Interviewer: The target is a bacterial YCII-related domain-containing protein: MYFLVLLQLLPDAPADVPAHEPFIDSLIERHLVLLGGGFGSEPVDGVIGGYLLHVTDQAQAEAIVATDPYLTSGACTATITHWDLVGIDREAIDHDFD

The starting nanobody, numbered sequentially along its chain, is: QVQLQESGGGLVQAGGSLRLSCAASGNVDGIRAMGWYRQAPGKERELVASIFNSGSIDYADSVKGRFTISRDNAKNTVYLQMNSLKPEDTAVYYCAALYGEEHPYNPGQTTLTIYWGQGTQVTVSS

Predicted structure:
């Protein structure tokens, strides 16, 4: 199953949030994430970015999100939305626009 | 809104035991999991143990075999039994509740928030 996770920045977010890379890297190593990203310099309607999980069920998605440094630091809440993946283009990942 | 009340921290000698308790009140119906995090001075807050409504339990590798999490659903209370305590277990221990709320107009969307207790100090002397 696939779940879209969006990170919503809280008004009282601490200035010093732990690095997010080790969390994302651990998901990549376990093959639990398809993609992730951030919105450049500014949040979009309070959303700073997110990731698309590949997991067994919503309970597993929630368990993973509960360990996200943005949640455990108190910086964000997260929305989890079931994503019905209907297609993927793996060749687009390697497509060079130079 | 969820309020969490912790108790049971203190000073203990290495090799000793402590039992932490955390009672949840307020809108407890949205709680998906409860657990314990800890934060030592100069370190990031880390998960120690969690118990989900499904009964699924997770432990940090550093506490496996020494710590046991349990829950009394009738009291909305979670417990952490900490045995064979080491000086490196010294930290502020925070109770946490993972709260999930379904969107009123988009039932496929869930918002997750972590509610925190005030923390209780655990100090393990060598």
């Amino acid at each position: 199953m696939y779940f879209l996770v969006l990170l919503q920045l809280l008004p009282d977010a601490p200035a010093d949030v732990p690095a997010h890379e080790p969390f994302i890297d651990s998901l990549i190593e376990r093959h639990l994430v398809l993609l992730g990203g951030g919105f450049g310099s500014e949040p979009v309607d309070g959303v700073i970015g997110g990731y698309l999980l590949h997991v067994t069920d919503q309970a597993q998605a929630e368990a993973i999100v509960a360990t996200d440094p943005y949640l455990t630091s108190g910086a964000c809440t997260a929305t989890i939305t079931h994503w019905d993946l209907v297609g993927i283009d793996r060749e687009a990942i390697d497509h060079d626009f130079d | 809104q969820v309020q969490l009340q912790e108790s049971g921290g203190g000073l203990v000698q290495a090799g000793g035991s402590l039992r932490l308790s955390c009672a949840a009140s307020g809108n407890v119906d949205g709680i998906r999991a409860m657990g314990w995090y800890r934060q030592a001075p100069g370190k990031e807050r880390e998960l120690v143990a969690s118990i989900f409504n499904s009964g699924s339990i997770d432990y940090a590798d550093s506490v496996k075999g020494r710590f046991t999490i349990s829950r009394d659903n009738a009291k909305n209370t979670v417990y952490l039994q900490m045995n064979s305590l080491k000086p490196e277990d010294t930290a502020v221990y925070y109770c946490a509740a993972l709260y999930g709320e379904e969107h009123p107009y988009n039932p496929g969307q869930t918002t997750l928030t972590i509610y925190w207790g005030q923390g209780t100090q655990v100090t393990v002397s060598s």

Designer: All structures and binding outcomes here are computed predictions, not measurements.

Interviewer: The first candidate makes two CDR3 replacements, T110V and I114Y. T110 hydrogen-bonds to target Q58 and pairs backbones with I80, while I114 rests against target A66, L71 and T72. Can it out-bind the starting design?

Designer: Yes, it is predicted to, and becomes the running best. V110 keeps the backbone pairing and trades the Q58 bond for packing on target E62 and I80. Y114 keeps its neighbours and adds a hydrogen bond to the A66 backbone. Both plausibly help, but their shares can't be separated.

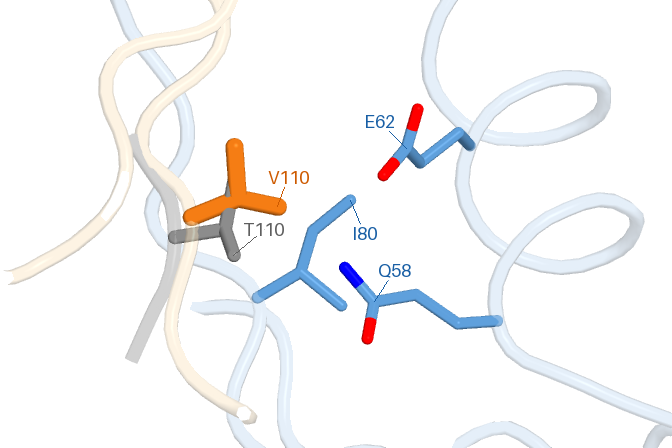
T110V beside target Q58, E62 and I80, with the old side chain gray, the new one orange and target residues blue. Throughout, dashed lines are the polar contacts of just the one model drawn; the text follows the consensus of the predictions, so the two can differ.

Interviewer: Next come L98I, P107N and L112W, all in CDR3. L98 touches target A66, and P107 has no steady partner. L112 lies against target E62, V65 and I80 and pairs backbones with A78. Would this bind less well than the running best?

Designer: Yes, far less well in the prediction, with no reliable placement on the target. Tryptophan may be too bulky at 112, though either other replacement could be responsible.

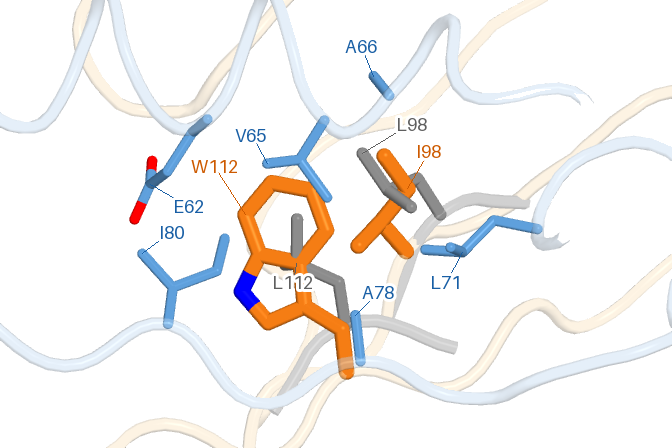
L112W and L98I near target E62, V65, A66 and I80.

Interviewer: Take G108P, L112Q and Y114M. G108 pairs backbones with target H82, L112 covers V65 and I80, and Y114 bonds to A66. Gain, loss or neutral?

Designer: A large predicted loss, and the pose becomes uncertain. Proline cannot donate a backbone hydrogen bond, glutamine brings polarity to a greasy patch, and methionine lacks tyrosine's hydroxyl. Any of these might contribute.

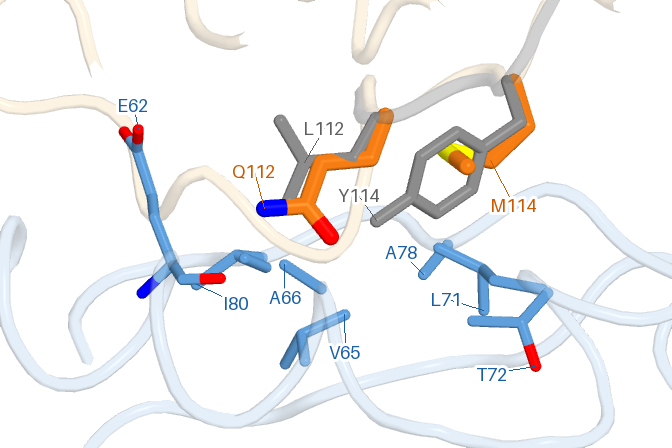
L112Q and Y114M laid onto the earlier pose, near target V65, A66, L71 and I80.

Interviewer: I only have budget for improvements. T113 touches target T77, and Y114 spans A66, L71 and T72. Does T113N with Y114M qualify?

Designer: It doesn't; predicted binding goes down. N113 still touches T77, but M114 keeps only L71. That points to the missing ring and hydroxyl as the likelier cause.

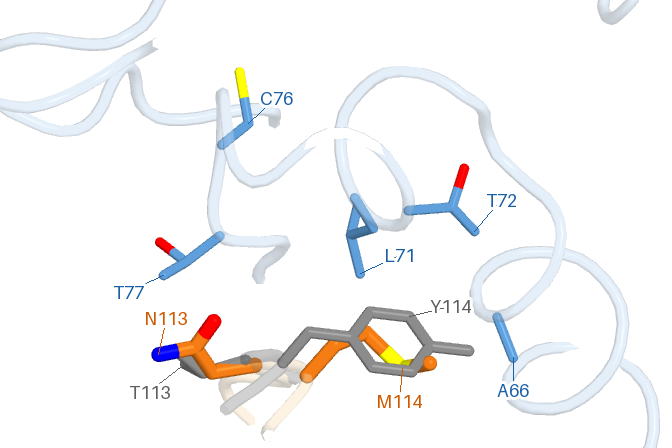
Y114M and T113N beside target A66, L71, T72 and T77.

Interviewer: Consider V110N, T111E and T113P. V110 packs against target E62 and I80, T111 hydrogen-bonds to T79, and T113 meets T77. Can this beat the running best?

Designer: No, it is predicted to fall far short, without a dependable pose. This stretch of CDR3 pairs with a target strand. Replacing three β-branched residues, which favor extended backbones, probably undermines that pairing, especially when one becomes proline.

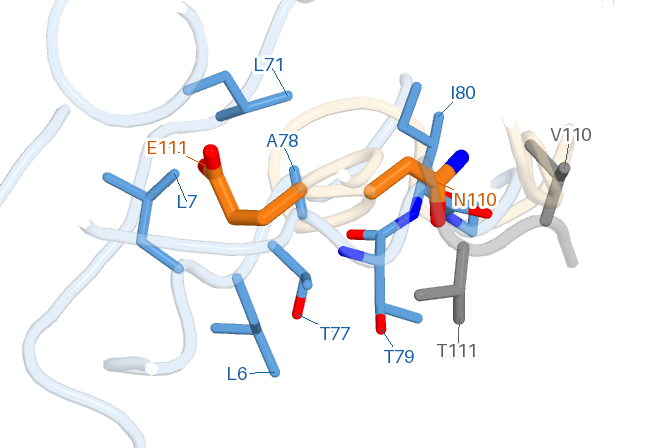
V110N and T111E laid onto the earlier pose, along target T77 to T81.

Interviewer: What about G108N and L112Y? G108 has its backbone bond to target H82, and L112 contacts E62, V65, A78 and I80. Would binding be weaker?

Designer: No, it is predicted to be about the same, so the running best stays. N108 keeps the backbone bond. Y112 gains a hydrogen bond to target E62 but leaves V65, and binder V110 loses its packing. These changes may cancel.

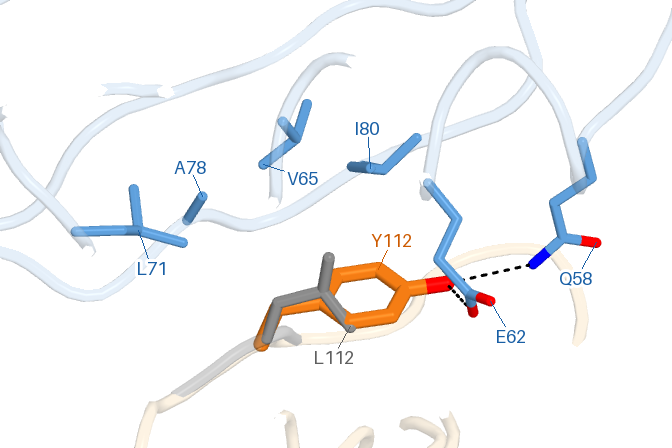
L112Y beside target Q58, E62, V65 and I80.

Interviewer: Now R32L and P107L. R32, in CDR1, forms a salt bridge with target E62, while P107 holds no lasting contact. How would you label this?

Designer: A large predicted loss, with no trustworthy pose. Leucine cannot pair with E62's negative charge, which is a likely cause, although losing proline could also loosen CDR3.

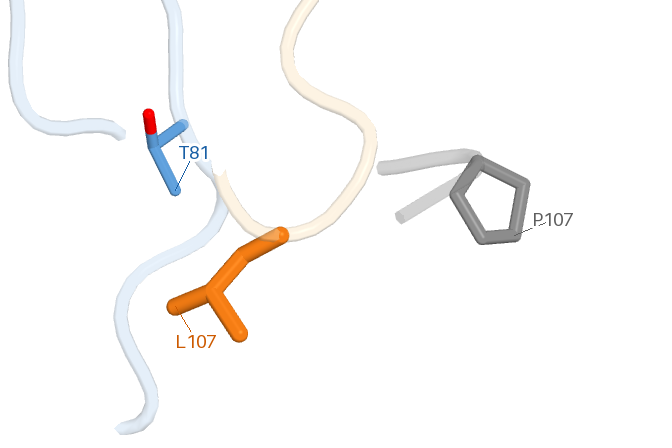
P107L laid onto the earlier pose, near target T81.

Interviewer: Would V110I with Y114E earn a place in my budget? V110 lies against target E62 and I80, and Y114 against A66, L71 and T72.

Designer: No; predicted binding drops sharply. I110 keeps the backbone pairing but loses the packing, and E114 touches only L71. A carboxylate seems poorly suited to this largely nonpolar patch, and cannot donate a hydrogen bond to the A66 backbone.

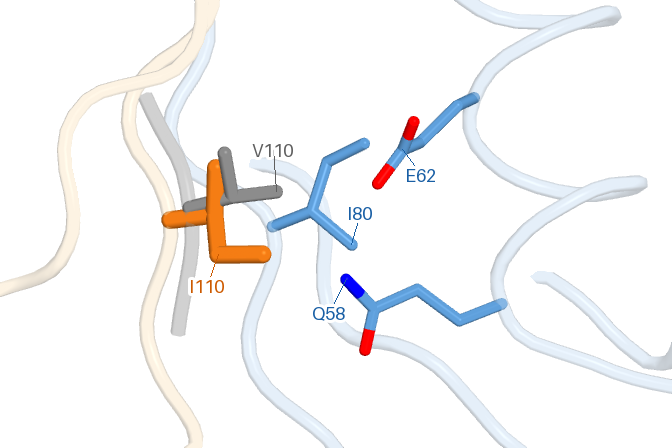
V110I beside target Q58, E62 and I80.

Interviewer: Suppose we combine L98Y and L112Y. L98 touches only target A66, and L112 sits on E62, V65 and I80. Can that out-bind the running best?

Designer: Yes, in the prediction it can, and both replacements are carried forward. Y98 packs against target E62 and A66 and hydrogen-bonds to the backbone of each, while Y112 bonds to E62. Since L112Y only tied alongside G108N, Y98's longer reach and hydroxyl probably matter more.

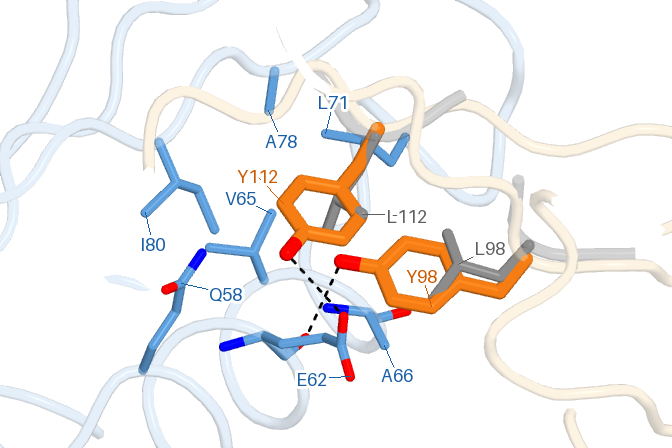
L112Y and L98Y near target E62, V65, A66 and I80.

Interviewer: Then F52W and Q109N. F52, in CDR2, touches target A63, and Q109, in CDR3, touches T79. Would this candidate bind less well?

Designer: Yes, it is expected to. Yet W52 spreads across target E62, A63 and A66, and N109 shifts from T79 to hydrogen-bond with T81. The contacts don't explain the decline.

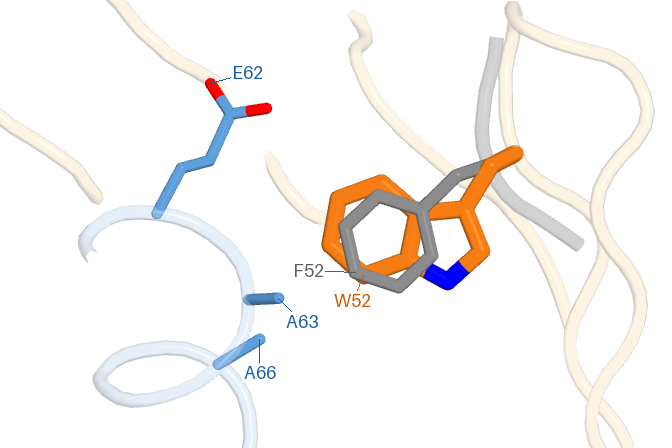
F52W beside target E62, A63 and A66.

Interviewer: Try T113D with Y114T. T113 rests on target T77, and Y114 has its A66 bond and its packing on L71 and T72. Gain, loss or neutral?

Designer: A heavy predicted loss, leaving the pose unresolved. Threonine is probably too short to cover tyrosine's patch, and aspartate tends to disfavor a strand-like backbone.

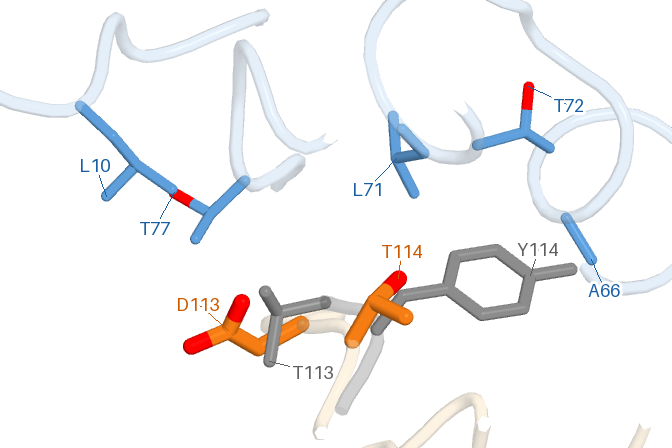
Y114T and T113D near target A66, L71, T72 and T77.

Interviewer: Here are F52W, Y99H and G108D. F52 touches target A63, CDR3's Y99 has no steady partner, and G108's backbone now bonds to target Q58. Does this qualify as an improvement?

Designer: It qualifies; predicted binding goes up, making this the running best. W52 again covers target E62, A63 and A66. H99 makes no lasting contact, and D108 only grazes target I80, T81 and H82. The broader ring may help, but it also appeared in a weaker candidate, so the effect seems to depend on the accompanying replacements.

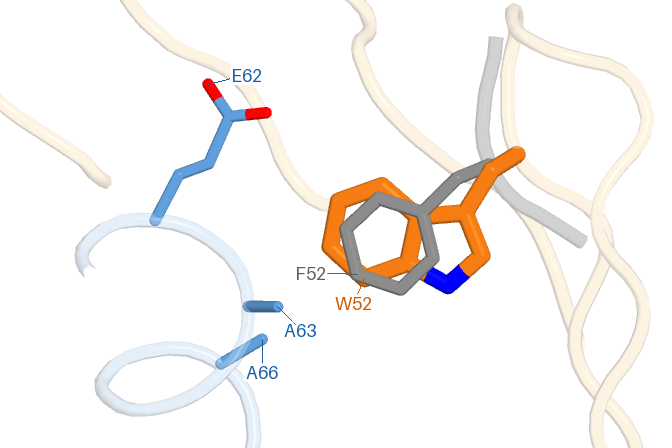
F52W against target E62, A63 and A66.

Interviewer: Can S56I with Y112L outdo that? S56, in CDR2, has no steady contact. Y112 now hydrogen-bonds to target Q58 and E62, packs on E62 and I80, and pairs backbones with A78.

Designer: No, it is a predicted tie and isn't kept. I56 finds no partner. L112 gives up both side-chain hydrogen bonds but regains target V65, apparently an even exchange.

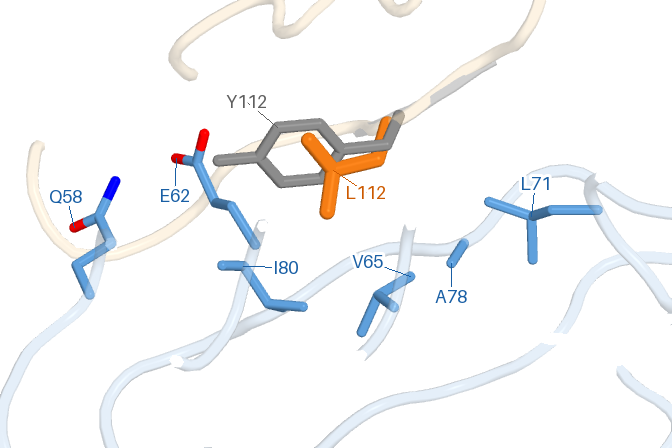
Y112L beside target Q58, E62, V65 and I80.

Interviewer: And Y112L with D29S? D29, in CDR1, has no stable target contact, and Y112 has those same bonds. Would binding suffer?

Designer: No, it is modelled as about equal, and the running best stands. S29 makes no steady contact, and L112 again picks up target V65. This supports leucine and tyrosine being comparable there.

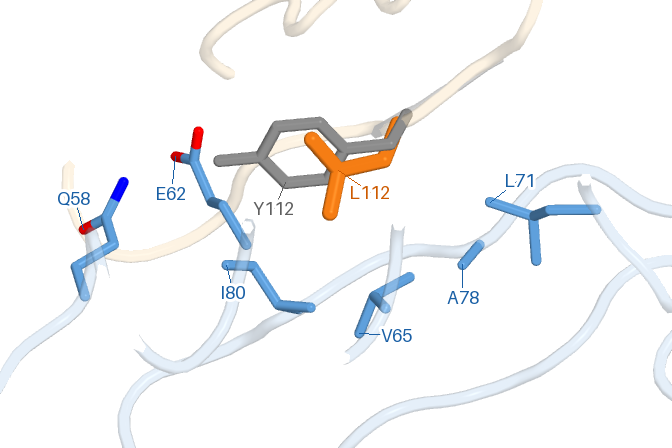
Y112L near target E62, V65, A78 and I80.

Interviewer: How would you label R32H with Y112K? R32 packs against target E62 and forms the salt bridge, while Y112 contacts Q58, E62, A78 and I80.

Designer: A large predicted loss, with no convincing pose. Histidine is shorter than arginine and mostly uncharged, so it probably cannot sustain the bridge. Lysine may also cover I80 poorly.

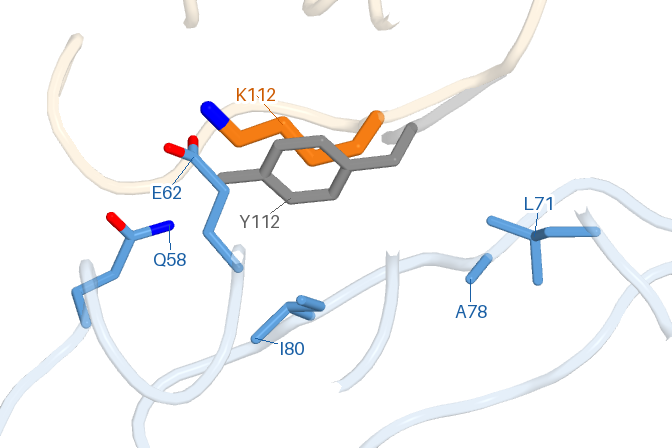
Y112K laid onto the earlier pose, near target Q58, E62 and I80.

Interviewer: Does Y98H with T111G merit the budget? Y98 bonds to the backbone of target E62 and A66, and T111 bonds to T79.

Designer: It doesn't; predicted binding falls steeply. H98 keeps only packing on A66, and G111 hardly reaches target A78 and T79. Losing hydrogen bonds at both sites, and adding flexible glycine to the paired stretch, probably explains it.

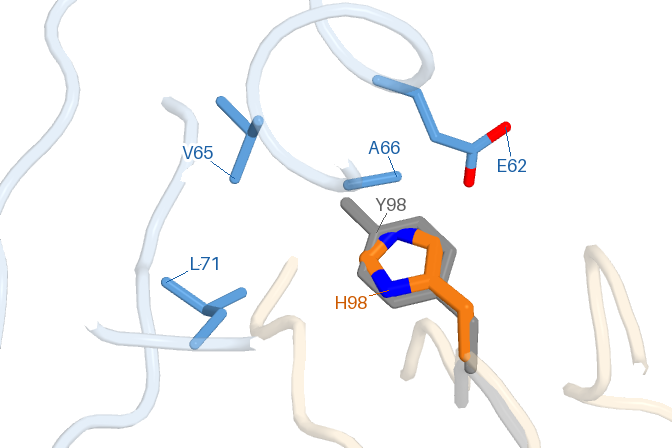
Y98H beside target E62, V65, A66 and L71.

Interviewer: Which design is best overall?

Designer: The one carrying F52W, L98Y, Y99H, G108D, T110V, L112Y and I114Y. It has a confident modelled interface and is predicted to bind far better than the start: QVQLQESGGGLVQAGGSLRLSCAASGNVDGIRAMGWYRQAPGKERELVASIWNSGSIDYADSVKGRFTISRDNAKNTVYLQMNSLKPEDTAVYYCAAYHGEEHPYNPDQVTYTYYWGQGTQVTVSS

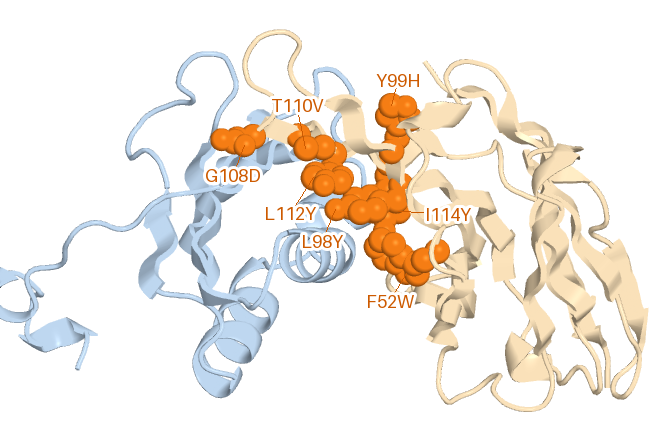
The final complex, with the target pale blue, the binder pale orange and side chains that differ from the start as orange spheres.

Interviewer: What does this target want from a binder?

Designer: The predictions favor a CDR3 running along the target strand, with binder 110 and 112 pairing backbones with target I80 and A78. Strand-friendly residues suit that stretch: valine at 110 and threonines at 111 and 113. Position 112 accepts leucine or tyrosine.

Against the target's helices, they favor tyrosines at binder 98 and 114, which combine packing with hydrogen bonds to the target backbone, and arginine at 32 to pair with target E62. Tryptophan at 52 fits in some combinations.

They disfavor losing that arginine, shrinking either of those two tyrosines, putting a charge at 114, or introducing proline or glycine into the paired stretch. Every candidate changes several residues, so these preferences remain inferences.